# A nanobody against a GyrI-like domain-containing protein

The target is a GyrI-like domain-containing protein from Bacillaceae.

Target sequence: MSYDILTLAAYRAIGLKWEGTFSEIVPNLKNVIQQMEDRADELEHKINSNIQLGLSYHTIENGFVHYAVYEVSEEQEIPDGMMEIKVPERTYV

Starting nanobody, numbered sequentially along the chain, as is the target: QVQLVESGGGLVQPGGSLRLSCVASGFTVSDYSMNWFRQAPGKEREFVAGVARKRGSSYYADSVKGRFTVSRDDAKNTVYLQMNSLKPEDTGVYYCKRIKRRGVPPLWGQGTQVTVSS

Predicted starting complex, target first:
Amino acid sequence: MSYDILTLAAYRAIGLKWEGTFSEIVPNLKNVIQQMEDRADELEHKINSNIQLGLSYHTIENGFVHYAVYEVSEEQEIPDGMMEIKVPERTYV
Amino acid sequence: QVQLVESGGGLVQPGGSLRLSCVASGFTVSDYSMNWFRQAPGKEREFVAGVARKRGSSYYADSVKGRFTVSRDDAKNTVYLQMNSLKPEDTGVYYCKRIKRRGVPPLWGQGTQVTVSS
């Protein structure tokens, strides 16, 4: 038997969380993304300092949670008002 | 020769208001994120509020949201903390901090005492 296996590596990211309804997106989501850009150099060990990741999860009725984050290579002190998110390794068959 | 000097602390009754100032010297305040911290006796310093560099968007600890407002006056090179609806648990020494940037270490002020007591 043969099948394709896709494994997406686990990673760690640090940044800002926003949550709200779809009606609250403008200007709030842009403001969070811009704040994270302004504060990006508070983070050490960014994998790619030119790429802000946007992770959105539809876990809220009529809205979503958005993480404006940078991937980092190791644990570090979390800047004030920020949080760490760990995305687990995922395997697809 | 860089310096942060806090002022505006004092004794106030519960429900009262105070406005703290943090005057920066030797650098342009808008080039950095600037945070307020506080320290109650016997406790570690805790984050209160901050203003991001450049665009100046504000961020707050949950314990002060809706009661405190941080702001920045670029012409005076000063950061403010407007504290309303003060509670006894807001008592402590309040510090202004310039947040680190690549190649530039963080900087603390010496603090200003805020006492909320009936």

All structures and binding effects here are computed, and only experiments could confirm them.

## CDR3 and the neighboring loops

We begin with R101→E in the binder's CDR3, where the arginine forms a salt bridge with the target's D41. Predicted affinity falls sharply, and no reliable pose emerges. Glutamate probably turns an attraction into a repulsion. The starting design remains the running best.

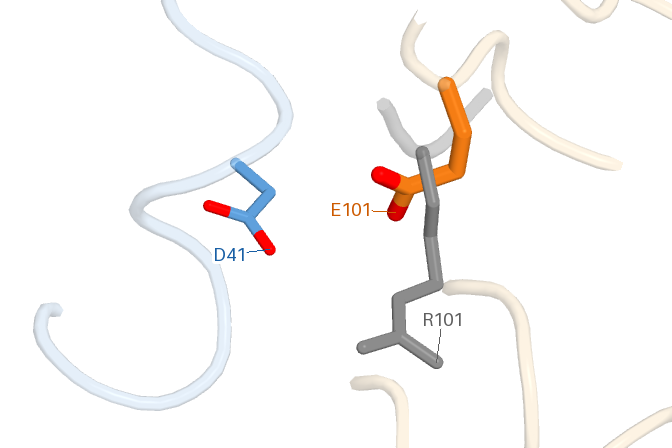
R101→E beside target D41, with the old side chain in gray, the new one in orange and target residues in blue. Dashes in these pictures mark polar contacts in a single prediction; the text goes by what most predictions agree on, which may be fewer bonds.

Trial 2 is S33→D/R55→I. The binder's S33, in CDR1, hydrogen-bonds to target E42, while its R55, in CDR2, lies against Q34 and D38 and forms a salt bridge with D38. The predicted effect is strongly negative, leaving the binder without a dependable placement. Adding an acid near E42 and removing a base near D38 could each hurt, and we cannot separate them.

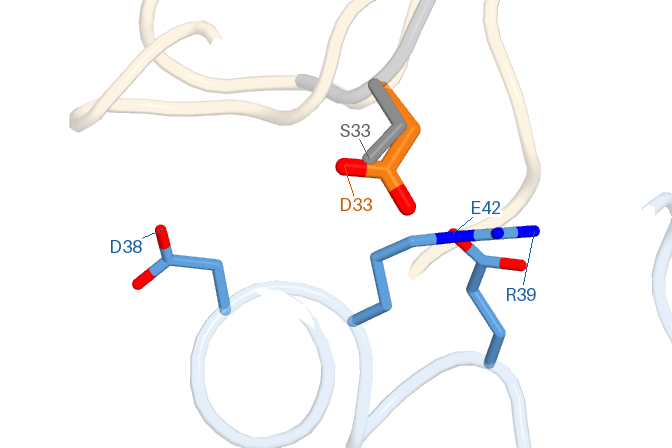
S33→D near target D38, R39 and E42, with the variant laid onto the earlier design's pose.

Back in CDR3, we try K100→R/R101→Q. The lysine makes a salt bridge with target E44, and the arginine makes one with D41. This design is superior by the score and becomes the running best. R100 keeps the bridge, rests against E44 and hydrogen-bonds to the backbone of E42. Q101 still touches D41, though binder R53 loses its hydrogen bond to the backbone of D38. Arginine's extra hydrogen-bond donors may help at 100, but neither mutation is tested alone. Position 101 evidently can do without a positive charge here.

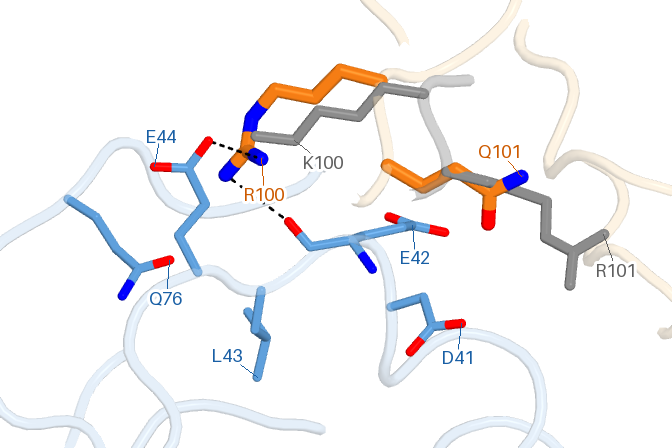
K100→R/R101→Q with target D41, E42, L43, E44 and Q76.

## CDR2 along the target helix

Now take S58→G, at a binder residue whose backbone hydrogen-bonds to the target's Q35. Computed binding goes up, and we carry the glycine forward. The same hydrogen bond remains, so the contacts do not explain the gain. Perhaps glycine lets the backbone settle more comfortably.

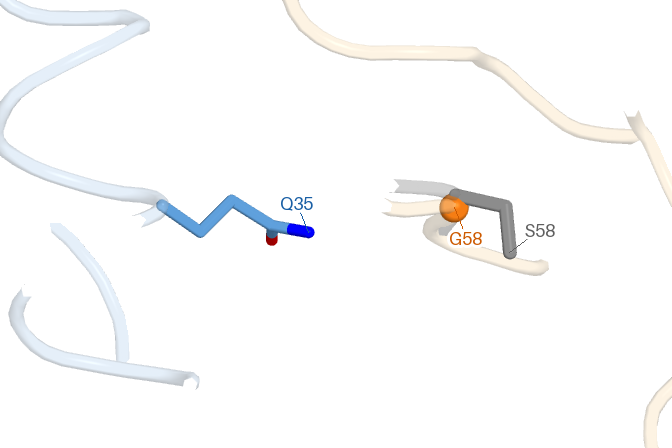
S58→G beside target Q35.

Trial 5 makes R55→F. In the running best, this arginine leans on target Q34 and D38 and forms salt bridges with E37 and D38. The result is a predicted loss. Phenylalanine keeps only the contact with Q34, presumably because an uncharged ring offers little to those acidic side chains.

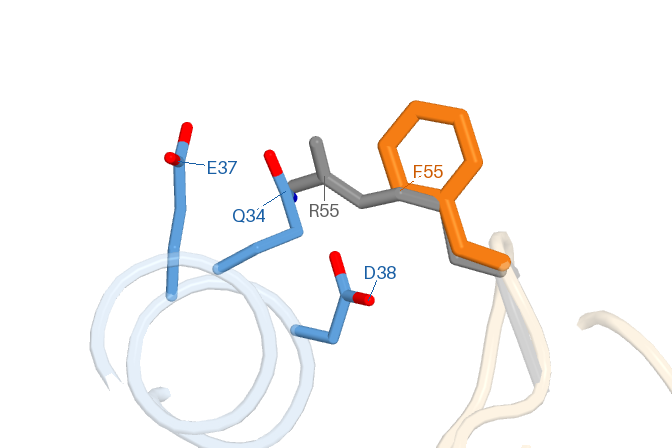
R55→F with target Q34, E37 and D38.

## CDR3 at the end of the helix

Next comes I99→Q/R102→P. The binder's I99 sits against target E42, and its R102 only grazes D41. Predicted affinity rises, giving us a new running best. Q99 touches E42 and P79 and hydrogen-bonds to the backbone of D80, while P102 rests on E42 and E44. Elsewhere, binder S33 gains a hydrogen bond to R39, binder N35 packs against D80, and framework F47 reaches G81, although Q101 leaves D41. Glutamine may suit this polar spot and proline may steady the loop, but the credit belongs to the pair.

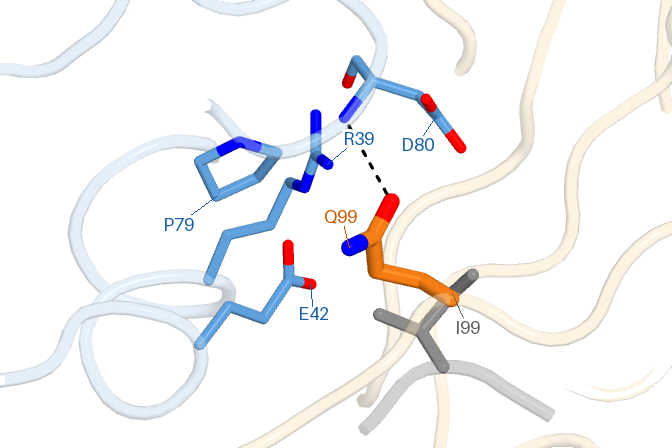
I99→Q with target R39, E42, P79 and D80.

## CDR1 and CDR2 around R39 and D80

In trial 7 we have S33→A/Y59→M. The serine hydrogen-bonds to target R39 and E42, and the tyrosine, in CDR2, lies against target Q35 and R39. Computed binding goes down steeply, with no convincing pose. Alanine has no hydroxyl and methionine has no ring, so either may deprive R39 of a partner.

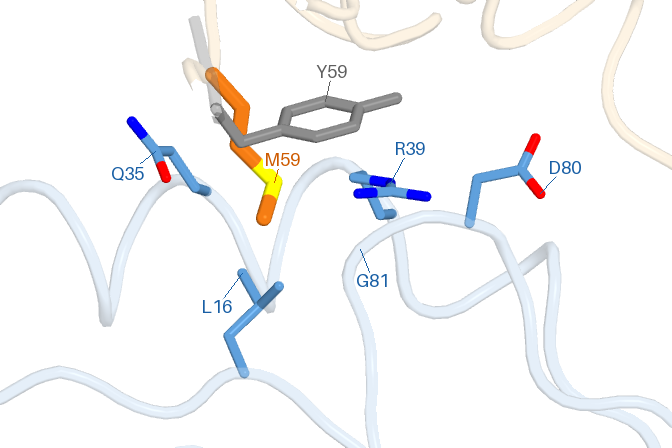
Y59→M with target L16, Q35, R39, D80 and G81.

G58→N/Y59→H changes both the glycine, whose backbone bonds to target Q35, and the tyrosine that covers Q35 and R39. The design is far inferior by the score, and its placement is uncertain. Asparagine may constrain the backbone, or histidine's smaller ring may cover too little of the target.

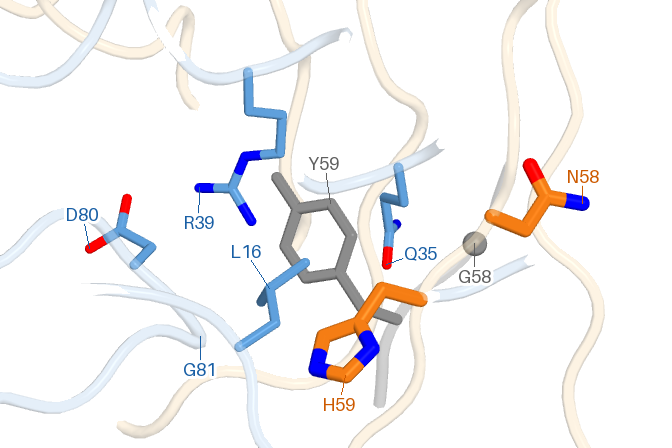
G58→N/Y59→H with target L16, Q35, R39, D80 and G81.

Turn to N35→Q in the binder's CDR1, where the asparagine nestles against target D80 and hydrogen-bonds to it. We see a large predicted loss. The glutamine merely brushes R39, E42 and D80. CDR3 picks up contacts with D41 and E42, but the binder's S33 loses its bond to R39, F47 leaves G81, and R55 loses a backbone hydrogen bond to D38. The amide chemistry is the same, so the extra length likely spoils the fit.

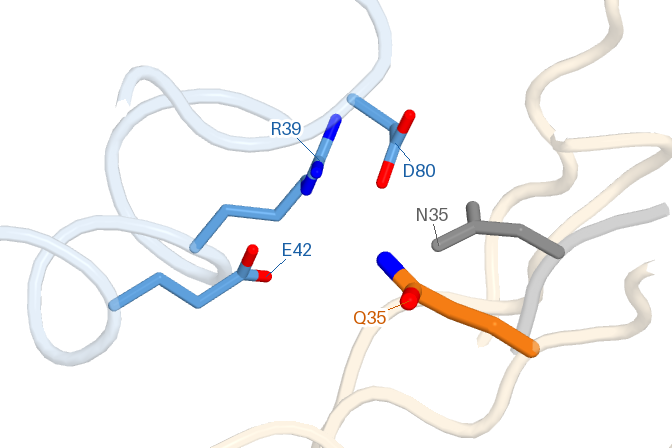
Binder N35→Q with target R39, E42 and D80.

## The two ends of the helix contact

Trial 10 is G58→P/P102→A. The binder's G58 bonds through its backbone to target Q35, and P102 lies on E42 and E44. Here the predicted effect is heavily negative. P58 preserves the bond to Q35, while A102 trades proline's packing for a hydrogen bond between its backbone and that of D41. Binder K97 stops packing on D80, Q99 loses its bond to D80's backbone, and R53's bond to the backbone of D38, which had returned, is lost. Moving a proline alters the stiffness of both loops, which may shift the whole fit.

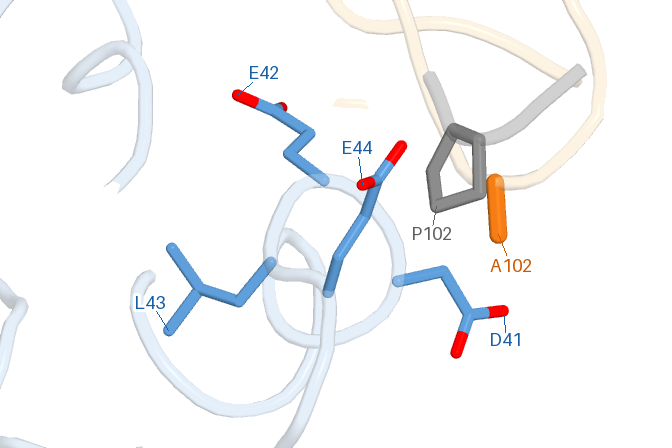
P102→A with target D41, E42, L43 and E44.

Consider S57→H/P102→T. The serine, in CDR2, hydrogen-bonds to target Q35 through both backbone and side chain, and the proline rests on E42 and E44. Predicted affinity falls. H57 touches target N31, Q34 and Q35 and hydrogen-bonds to Q34. T102 bonds to the backbone of D41, and binder R100 and Q101 gain contacts too. However, R53 and G58 lose their bonds to D38 and Q35, and K97 no longer packs on D80. The new contacts apparently fail to replace the old ones, though we cannot say which mutation is responsible.

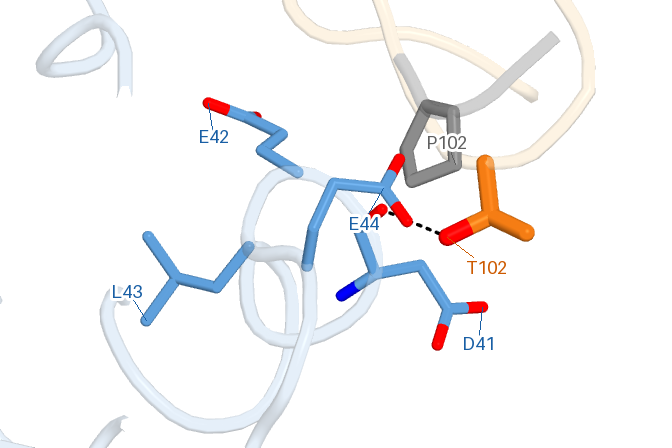
P102→T with target D41, E42, L43 and E44.

## CDR2 and CDR1 facing Q35 to D41

Y59→D changes only the binder tyrosine that lies across target Q35 and R39. Computed binding goes down a long way, and no trustworthy pose is found. An acid might seem a natural partner for R39, but aspartate is short, lacks the ring's surface and brings negative charge to an already acidic site.

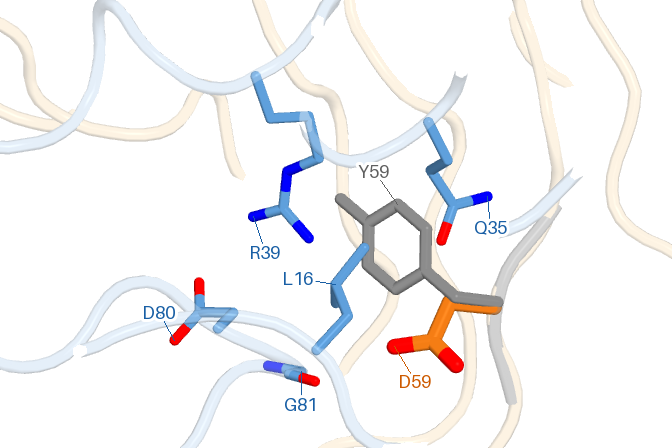
Y59→D with target L16, Q35, R39, D80 and G81, the variant laid onto the earlier design's pose.

With Y59→T, the same tyrosine over Q35 and R39 gives way to a small, neutral residue. This brings a large predicted loss. Threonine makes only glancing contact with target L16, Q35 and R39. Binder S33 loses its bond to R39, R53 loses its hold on D38, and D62 comes close to the like-charged target E19, although Q99 gains packing on D80. Since a neutral replacement also does poorly, the broad aromatic side chain is probably what matters.

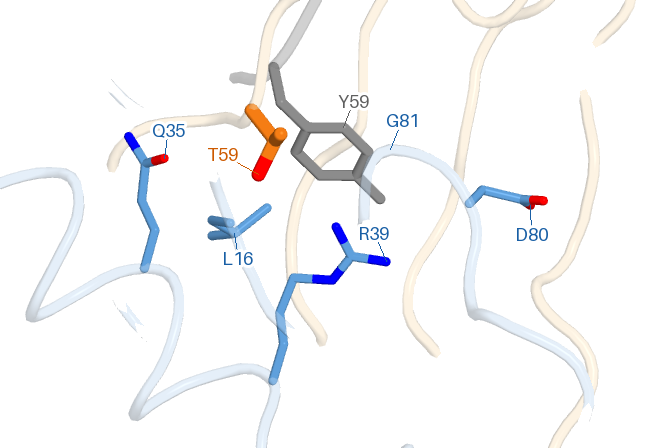
Y59→T with target L16, Q35, R39, D80 and G81.

Trial 14, G58→S, restores the starting residue where the binder's backbone meets target Q35. It is inferior to the running best by the score. The bond to Q35 survives, but binder R55 loses its backbone hydrogen bond to D38. This agrees with trial 4 and suggests that glycine helps by shaping the loop.

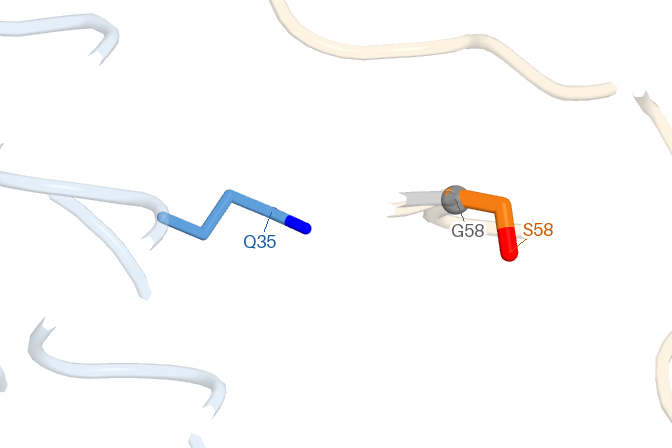
G58→S beside target Q35.

We move to N35→R/A52→V. The binder's N35 touches and hydrogen-bonds to target D80, and A52, in CDR2, sits against R39. Predicted affinity falls severely, with no credible pose. Arginine could in principle pair with D80, but both mutations add bulk, and crowding is a plausible cause. That would fit the result with glutamine at binder position 35.

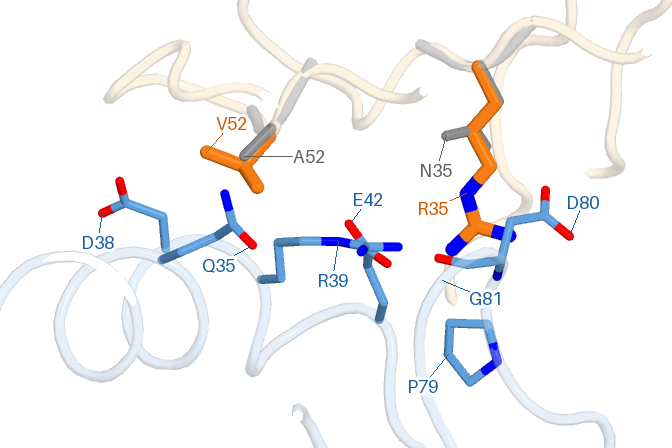
N35→R/A52→V with target Q35, D38, R39, E42, P79, D80 and G81, the variant laid onto the earlier design's pose.

Trial 16 is R53→K/G58→S. In CDR2, R53 lies against target D38 and R39, hydrogen-bonds to the backbone of D38 and forms a salt bridge with D41, while G58 bonds to Q35. The predicted effect is strongly negative. K53 keeps the bridge and the packing on D38 but loses the rest, and S58 scarcely reaches Q35. Binder R55 loses its bridge to E37 and its backbone bond to D38, while Q99 gains packing on D80. G58→S alone costs less, so lysine probably adds to the loss, lacking arginine's flat, hydrogen-bonding head.

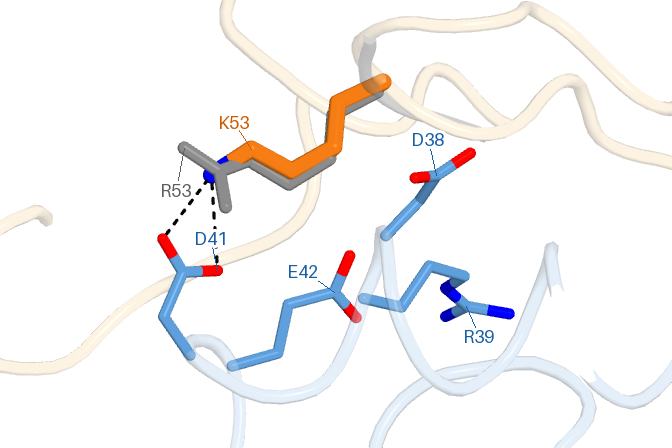
R53→K with target D38, R39, D41 and E42.

## What this target wants from a binder

The best design overall comes from trial 6 and carries S58→G/I99→Q/K100→R/R101→Q/R102→P. It is far superior to the start by the score, and its interface is predicted with confidence.

Its sequence: QVQLVESGGGLVQPGGSLRLSCVASGFTVSDYSMNWFRQAPGKEREFVAGVARKRGSGYYADSVKGRFTVSRDDAKNTVYLQMNSLKPEDTGVYYCKRQRQPGVPPLWGQGTQVTVSS

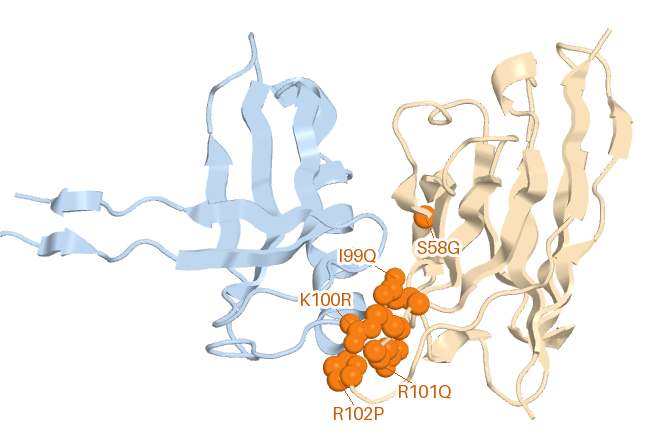
The whole final complex, with the target in pale blue, the binder in pale orange and side chains that differ from the start as orange spheres.

The predictions favor well-placed positive charge against this acidic surface. On the target helix, that means binder R53 at D38 and D41, and R55 at E37 and D38. On the target loops, it means K97 at D80 and R100 at E44 and E77. Charge is not needed everywhere, since the best design has neutral residues at 101 and 102.

Around target Q35 and R39, the predictions favor the aromatic Y59 and a flexible G58, with the small S33, A52 and S57 retained. Target D80 is met by the binder's short amide N35, the framework rings F37 and F47, and Q99. That glutamine arrives together with P102, which packs on E42 and E44.

The predictions argue against acids at binder positions 59 and 101, and possibly 33. They also disfavor a hydrophobic residue at 55, a longer side chain at 35, and giving up either the tyrosine at 59 or the glycine at 58.